# Side-chain changes in a minibinder against a PilZ domain protein

The starting design is a 72-residue minibinder that lays its first helix across strands of the target, a PilZ domain-containing protein from Desulfogranum marinum. All structures and binding outcomes here are computational estimates, and none has been measured.

Target sequence: MENYLQPMDRRTHDRYLIKEGEDILVDFKGDTIKGVFTVRDLSEGGLAFFADGVKGDEMCKSVHIDLVFGNHDVIFRSLVSQIVFCCDPTRYGLKFLFLSNFEKRALRVFINKYCQ

Starting binder sequence: MTREQLIVLLQFVRELSELVPREGIDMDVDPKGNHVFIYLSGAPLSERVRDVVERYKRELSEMGVRVDVIEQ

In silico complex, binder last:
Amino acid sequence: MENYLQPMDRRTHDRYLIKEGEDILVDFKGDTIKGVFTVRDLSEGGLAFFADGVKGDEMCKSVHIDLVFGNHDVIFRSLVSQIVFCCDPTRYGLKFLFLSNFEKRALRVFINKYCQ
Amino acid sequence: MTREQLIVLLQFVRELSELVPREGIDMDVDPKGNHVFIYLSGAPLSERVRDVVERYKRELSEMGVRVDVIEQ
Repeated sequence: MENYLQPMDRRTHDRYLIKEGEDILVDFKGDTIKGVFTVRDLSEGGLAFFADGVKGDEMCKSVHIDLVFGNHDVIFRSLVSQIVFCCDPTRYGLKFLFLSNFEKRALRVFINKYCQ
Repeated sequence: MTREQLIVLLQFVRELSELVPREGIDMDVDPKGNHVFIYLSGAPLSERVRDVVERYKRELSEMGVRVDVIEQ
């Protein structure tokens, strides 16, 4: 039985919870994942979000999904991602694929500003 | 900016990103004025892009977010 919680994302990049009172949201291109979701934590290599009411099997079937995420200050456009785990009650983790050095630096700055 | 405003803004950027290449979209947000500037290159813009822009400009304006779209 395959465990969707993979420690590799945590070992590769530290994940930080979003500061209390901050809203960081994520949306996905295409028809695979519908809705705008709240980001729980963020790293230079990925994020986790809550997707209540979405079946994990259907979401985990996605290979590469473009996403948009951000807050009132900064919006990251067109990041390619891959869902790497899902947990009950419907918390999902993804990793970013193909980040440029500029995007990595921008994520680091954003995390320092809006994450704990 | 409120959470509701941010949801709609994110949806706007996502719909634009489905129609326009990543390199064709730039955005600046002025948090002081709830004012968003969108720069679109590759003019003239398709009718689908113009429809998305007009729909979201109206919706965001009704919520108190000004959007200016600049074609480059």

Binder L6, I7, L9, L10 and V13 cover a hydrophobic patch formed by target L25, V36, V68 and I75. Around it, binder R3, R14 and R22 form salt bridges with target D23, D27 and E103, respectively. Beyond the helix, binder I25 makes a backbone hydrogen bond to target R77, and binder M27 rests on target I75.

Each variant is compared with its parent, the best design up to that point.

## V13Y + E18G

Binder V13 sits against target V68, I75 and R77, while binder E18 only grazes target K29. Predicted affinity falls sharply relative to the parent. The variant cannot be placed reliably, so its contacts are unknown. Tyrosine may be too large for the valine's space, and glycine may weaken the helix.

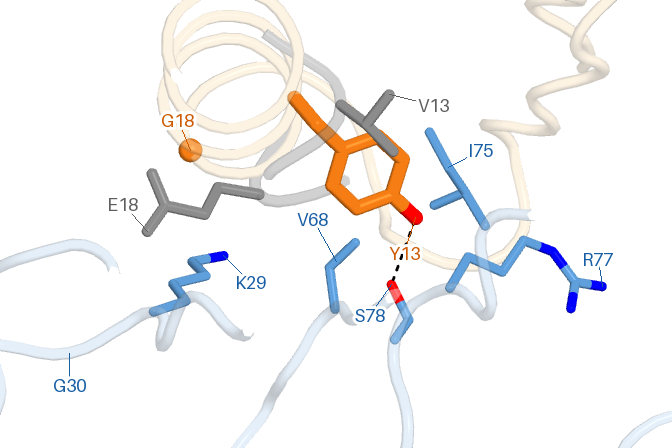
V13Y + E18G near target K29, V68, I75 and R77, with old side chains gray, new ones orange and target residues blue. Only one of the repeated predictions is pictured each time, with dashes for its possible hydrogen bonds; the text follows the consensus of the predictions, so the two can differ.

## R3M + R14K

Binder R3 pairs with target D23, hydrogen-bonds to T38 and lies against L25. Binder R14 pairs with target D27 and contacts K29. Together, the changes severely impair predicted binding, leaving no dependable pose. Methionine cannot form a salt bridge, and lysine keeps the charge but lacks arginine's broad hydrogen-bonding group, so both polar anchors may suffer.

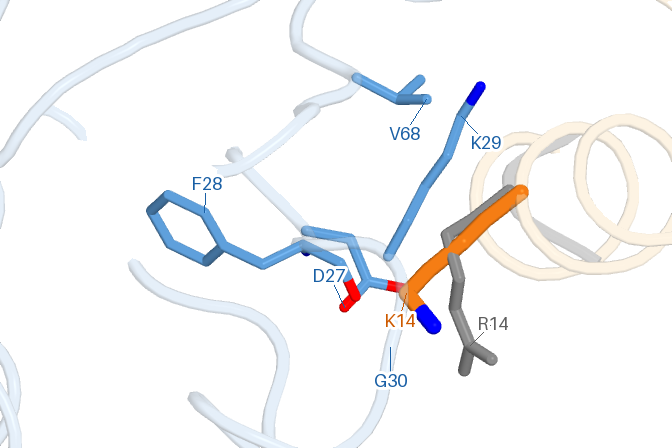
R14K near target D27, K29 and V68, with the variant overlaid on the parent's pose.

## V13L + M27L

Binder V13 contacts target V68, I75 and R77, and binder M27 shares I75. When evaluated, this pair greatly hurts predicted binding. No clear arrangement emerges. Both positions stay hydrophobic, which points to shape: leucine is larger than valine and less adaptable than unbranched methionine.

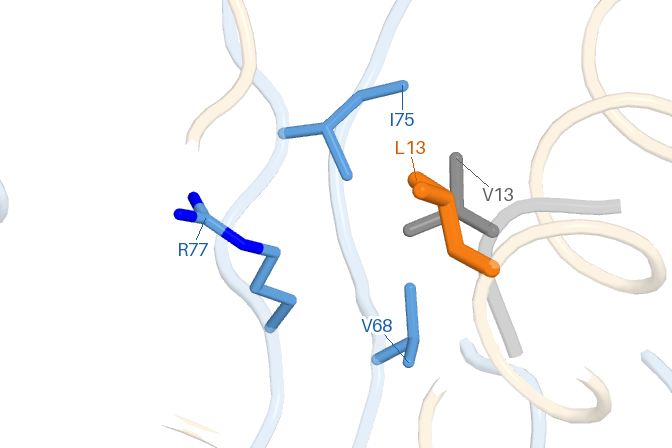
V13L beside target V68, I75 and R77.

## I7L + M27L

Binder I7 rests on target V36 and binder M27 on target I75. The predicted result is a large impairment, with the binder's placement uncertain. The parent's contacts do not explain so great a loss from such conservative changes. M27L recurs from the previous variant, making it a suspect without isolating it.

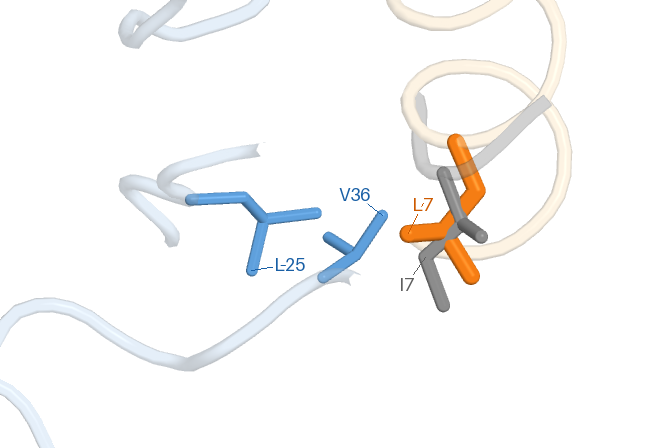
I7L beside target L25 and V36.

## I7L + Q11F

Binder I7 and Q11, one helical turn apart, both touch target V36. This variant is predicted to bind far less well and has no settled pose. Moving the branch point at position 7 while adding a ring at 11 could disturb their shared fit around the valine.

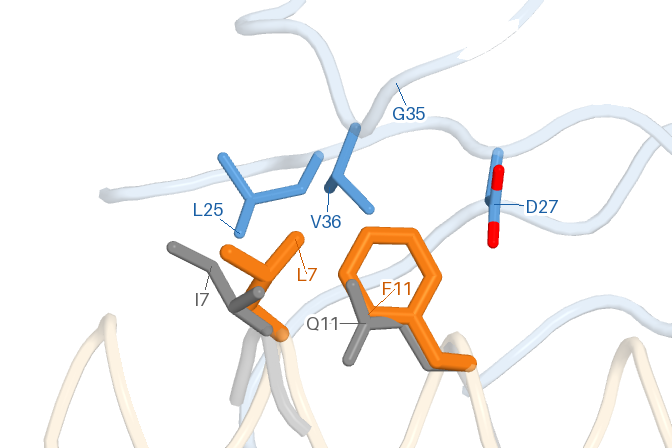
I7L + Q11F near target L25, D27 and V36, overlaid on the parent's pose.

## R3S + R14Y

Binder R3 and R14 supply the salt bridges to target D23 and D27. Replacing them makes for a much worse binder in the prediction, with no trustworthy complex. Both new residues can hydrogen-bond, but neither is charged, so the aspartates probably lose their partners.

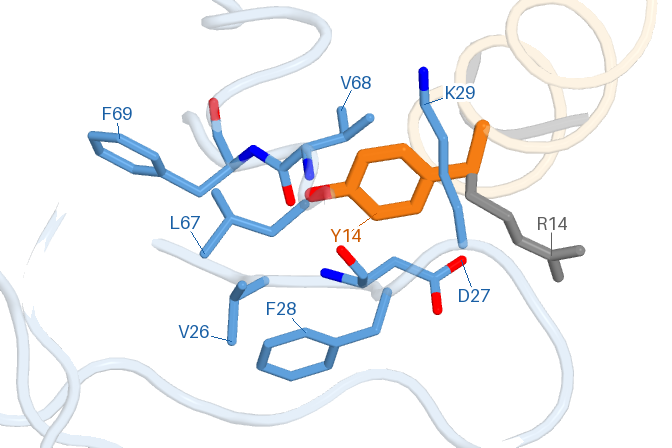
R14Y near target D27, K29 and V68, overlaid on the parent's pose.

## V13A + S17G

Binder V13 meets target V68, I75 and R77, and binder S17 brushes target R77 and S78. Predicted affinity stays about level, and the parent is retained. A13 keeps only the contact with target V68, G17 lies marginally near target D66 and S78, and binder R22 gains a backbone hydrogen bond to target R77. Position 13 seems to accept a smaller residue more readily than a larger one, although the new bond may offset lost packing.

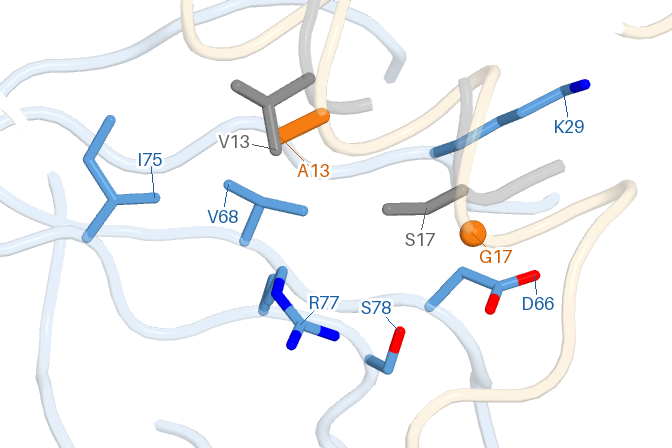
V13A + S17G near target D66, V68, I75, R77 and S78.

## L10F + Q11E

Binder L10 sits in the middle of the patch, on target L25, V68 and I75, while binder Q11 touches target V36. These changes strongly impair predicted binding, and no reliable pose is found. Phenylalanine may overfill the central site, and glutamate could be repelled by nearby target D27.

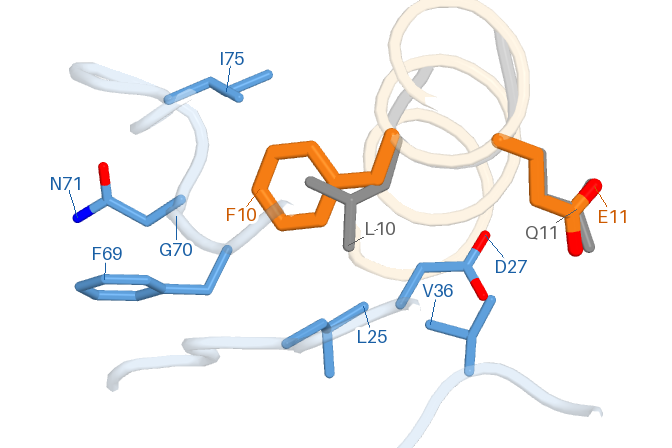
L10F + Q11E near target L25, D27, V36 and I75, overlaid on the parent's pose.

## Q11F + I25V

Binder Q11 contacts target V36, and binder I25, in a loop, makes a backbone hydrogen bond to target R77. The combination hurts computed binding badly and leaves the pose unresolved. Valine could in principle keep a backbone bond, so suspicion falls on the bulk of F11, now present in two poorly placed variants.

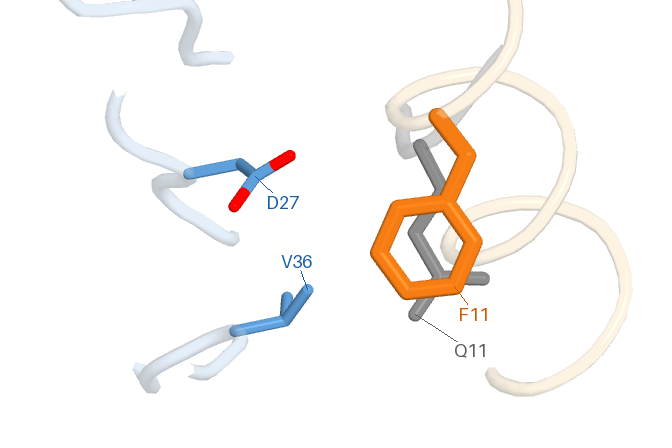
Q11F beside target D27 and V36.

## R3H + E18L

Binder R3 engages target D23, L25 and T38, whereas binder E18 has only a glancing contact with target K29. The predicted effect is an impairment, though the binder still finds a pose. H3 hydrogen-bonds to target D23 and touches D23 and L25, but the salt bridge and the T38 bond are gone. L18 skims target D66. Binder L6 gains contact with target D23, and binder R14 bonds to the target backbone at D27 and D66. These additions apparently fail to make up for arginine's charge and reach at position 3.

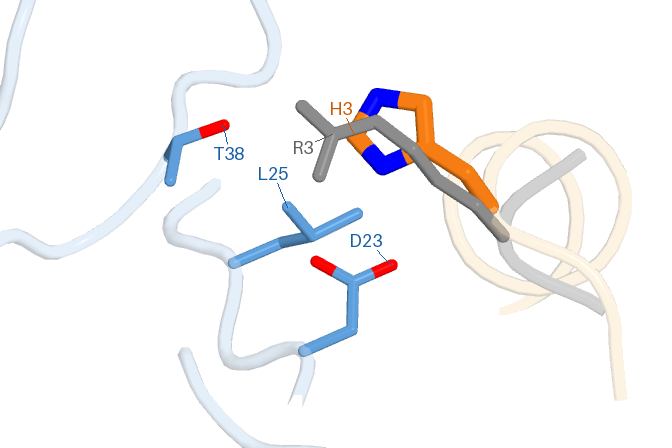
R3H beside target D23, L25 and T38.

## R3D + L9F

Binder R3 pairs with target D23, and binder L9 leans on target I75. The variant is expected to bind much more weakly, and its position on the target is indeterminate. D3 would turn an attraction to target D23 into a repulsion, though the larger F9 may also contribute.

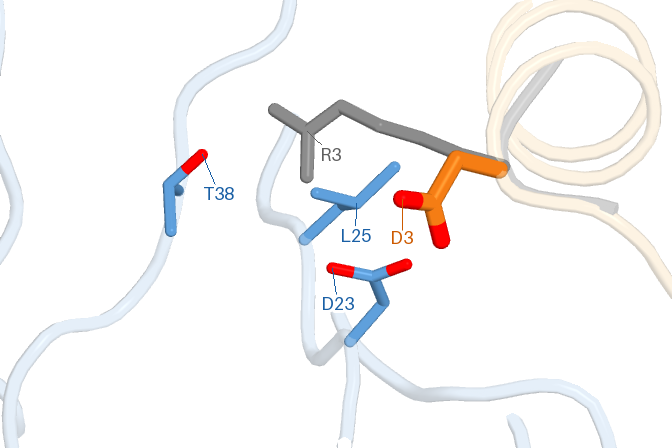
R3D near target D23, L25 and T38, overlaid on the parent's pose.

## Q11A + V13Y

Binder Q11 covers target V36, and binder V13 covers target V68, I75 and R77. Changing both makes for a far poorer predicted binder, without a credible pose. V13Y has now fared badly with two different partners, consistent with crowding, and alanine may also leave target V36 less covered.

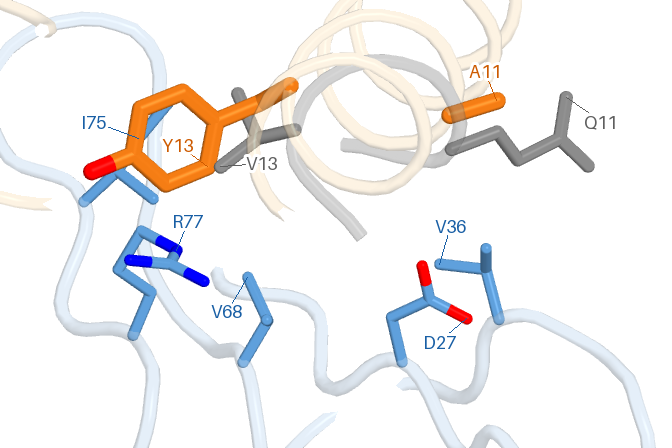
Q11A + V13Y near target D27, V36, V68, I75 and R77.

## Q11L + M27E

Binder Q11 and M27 contact target V36 and I75, respectively. Predicted affinity drops steeply, and the complex is ill defined. Glutamate would put a charge against hydrophobic target I75, a plausible cost. Large, small, acidic and aliphatic replacements for binder Q11 have all accompanied losses, though always alongside another change.

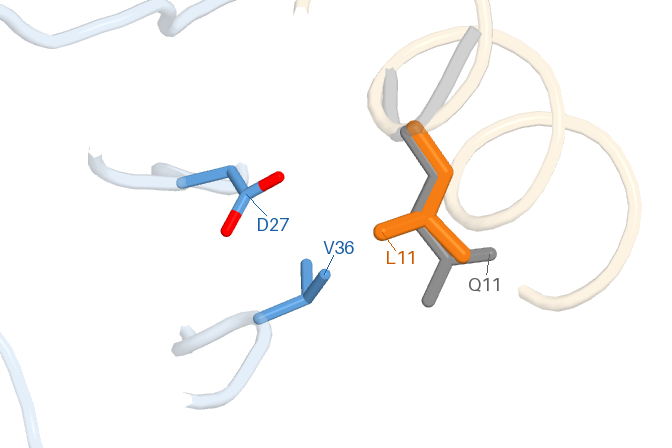
Q11L beside target D27 and V36.

## L6F + V29K

Binder L6 lies against target L25 and N71, and binder V29 just reaches target H72 and D73. Introducing the pair impairs predicted binding. F6 keeps the leucine's contacts and adds target G70 and I75, while binder K29 hydrogen-bonds to the backbone of target H72. Binder M1, however, loses its contact with H72. The new side chains may fit less comfortably against this target loop despite touching more of the target.

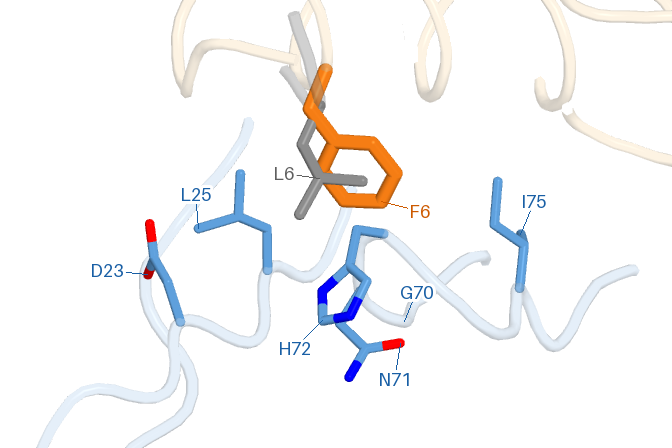
L6F beside target L25, G70, N71, H72 and I75.

## R14V + S17Y

Binder R14 pairs with target D27 and touches K29, while binder S17 sits at the fringe of target R77 and S78. These changes do heavy damage to predicted binding, and no convincing pose remains. Valine cannot supply the salt bridge, and tyrosine may be too bulky for the serine's place.

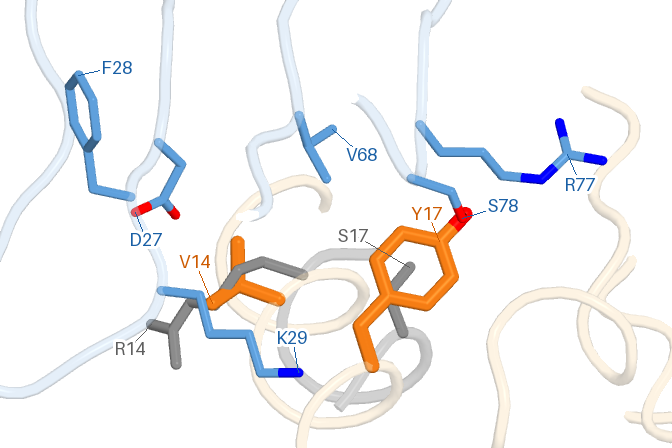
R14V + S17Y near target D27, K29, R77 and S78.

## L10I + I25M

Binder L10 contacts target L25, V68 and I75, and binder I25 bonds through the backbone to target R77. The predicted result is an improvement, and this variant becomes the parent. I10 contacts target D27 and V36 in place of the leucine's partners. M25 keeps the backbone bond and also lies against target R77, to which binder R22 gains a backbone bond. Flexible methionine may suit the aliphatic stem of that arginine, but the two changes cannot be credited separately.

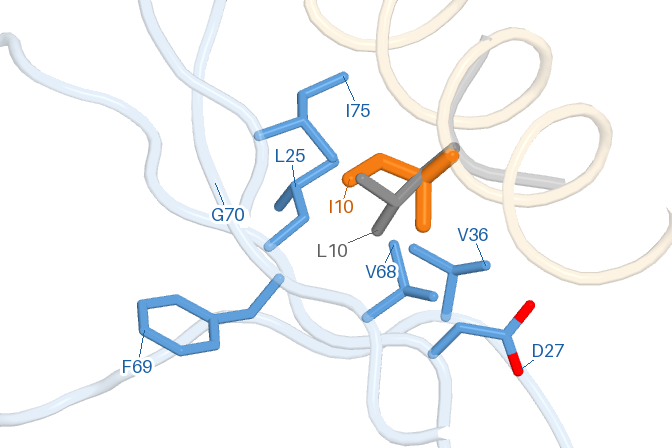
L10I among target L25, D27, V36, V68 and I75.

## I10L + P31I

In the new parent, binder I10 touches target D27 and V36, and binder P31, in the first strand, has no lasting target contact. This variant is predicted to bind far better, and it becomes the parent, carrying I25M forward.

The restored L10 contacts target L25, F69 and I75, and I31 reaches target H72, D73 and I75. Binder M27 gains packing and a backbone hydrogen bond with target R77, and binder E18 now touches target D66. Binder R22 loses its links to target R77, S78 and E103. Isoleucine probably extends the hydrophobic cover of target I75, and removing proline may let the strand sit more favorably. The return of leucine could contribute as well.

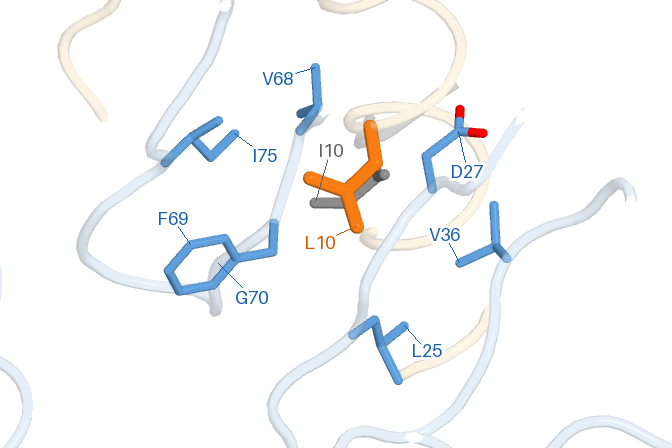
I10L among target L25, V36, F69 and I75.

## V13E + D28N

Binder V13 now rests on target I75 and R77, and binder D28 makes only slight contact with R77. The pair makes for a much weaker predicted binder with no assured pose, so the parent stands. Although glutamate might pair with target R77, it would also bring a larger, charged group against I75. D28N meanwhile removes a negative charge near that arginine.

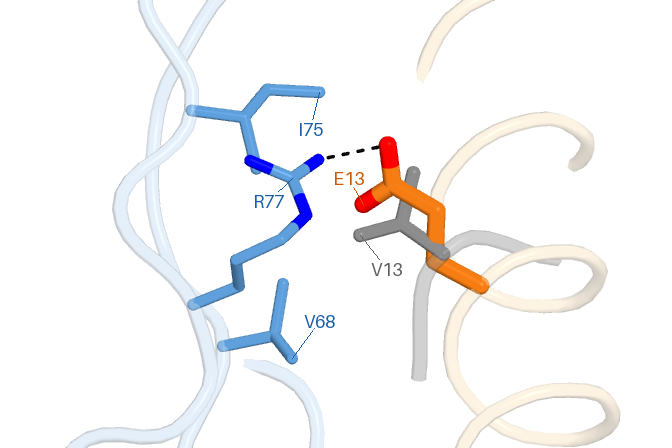
V13E beside target V68, I75 and R77.

## The final design

The best design is the I10L + P31I variant, with a confidently modelled interface and far stronger predicted binding than the start. Because position 10 has returned to leucine, the net change is I25M + P31I.

Final binder sequence: MTREQLIVLLQFVRELSELVPREGMDMDVDIKGNHVFIYLSGAPLSERVRDVVERYKRELSEMGVRVDVIEQ

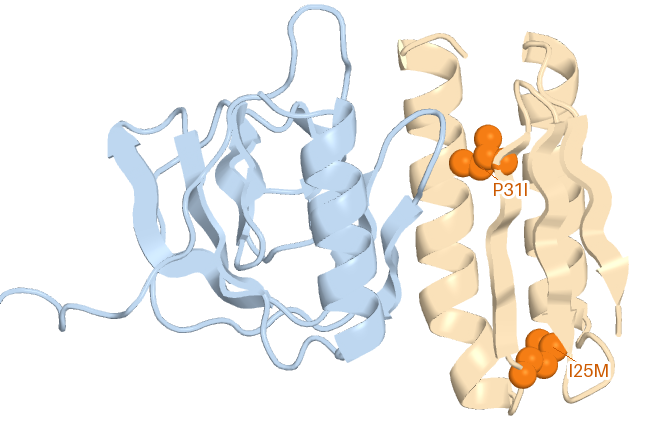
The final complex, with the target pale blue, the binder pale orange and the side chains that differ from the start as orange spheres.

## What the predictions favor

The predictions favor a helix with closely fitted aliphatic side chains over target L25, V36, F69 and I75. In the binder, that means leucine at 6, 9 and 10, isoleucine at 7 and a small residue such as valine at 13, with glutamine kept at 11. Isoleucine is also accommodated at 10. Arginines at binder positions 3 and 14 flank this core and pair with target D23 and D27, and every variant replacing either has weaker predicted binding. The salt bridge from binder R22 appears dispensable.

The gains come with changes beyond the helix. The favored combination has methionine at binder position 25, M27 lying against target R77 with a backbone hydrogen bond, and I31 covering target H72, D73 and I75.

The predictions disfavor aromatic residues along the helix's binding face, larger residues at binder position 13, and acidic groups facing the target's hydrophobic patch or its D23. Since every variant carries two changes, these preferences are inferred from patterns across pairs.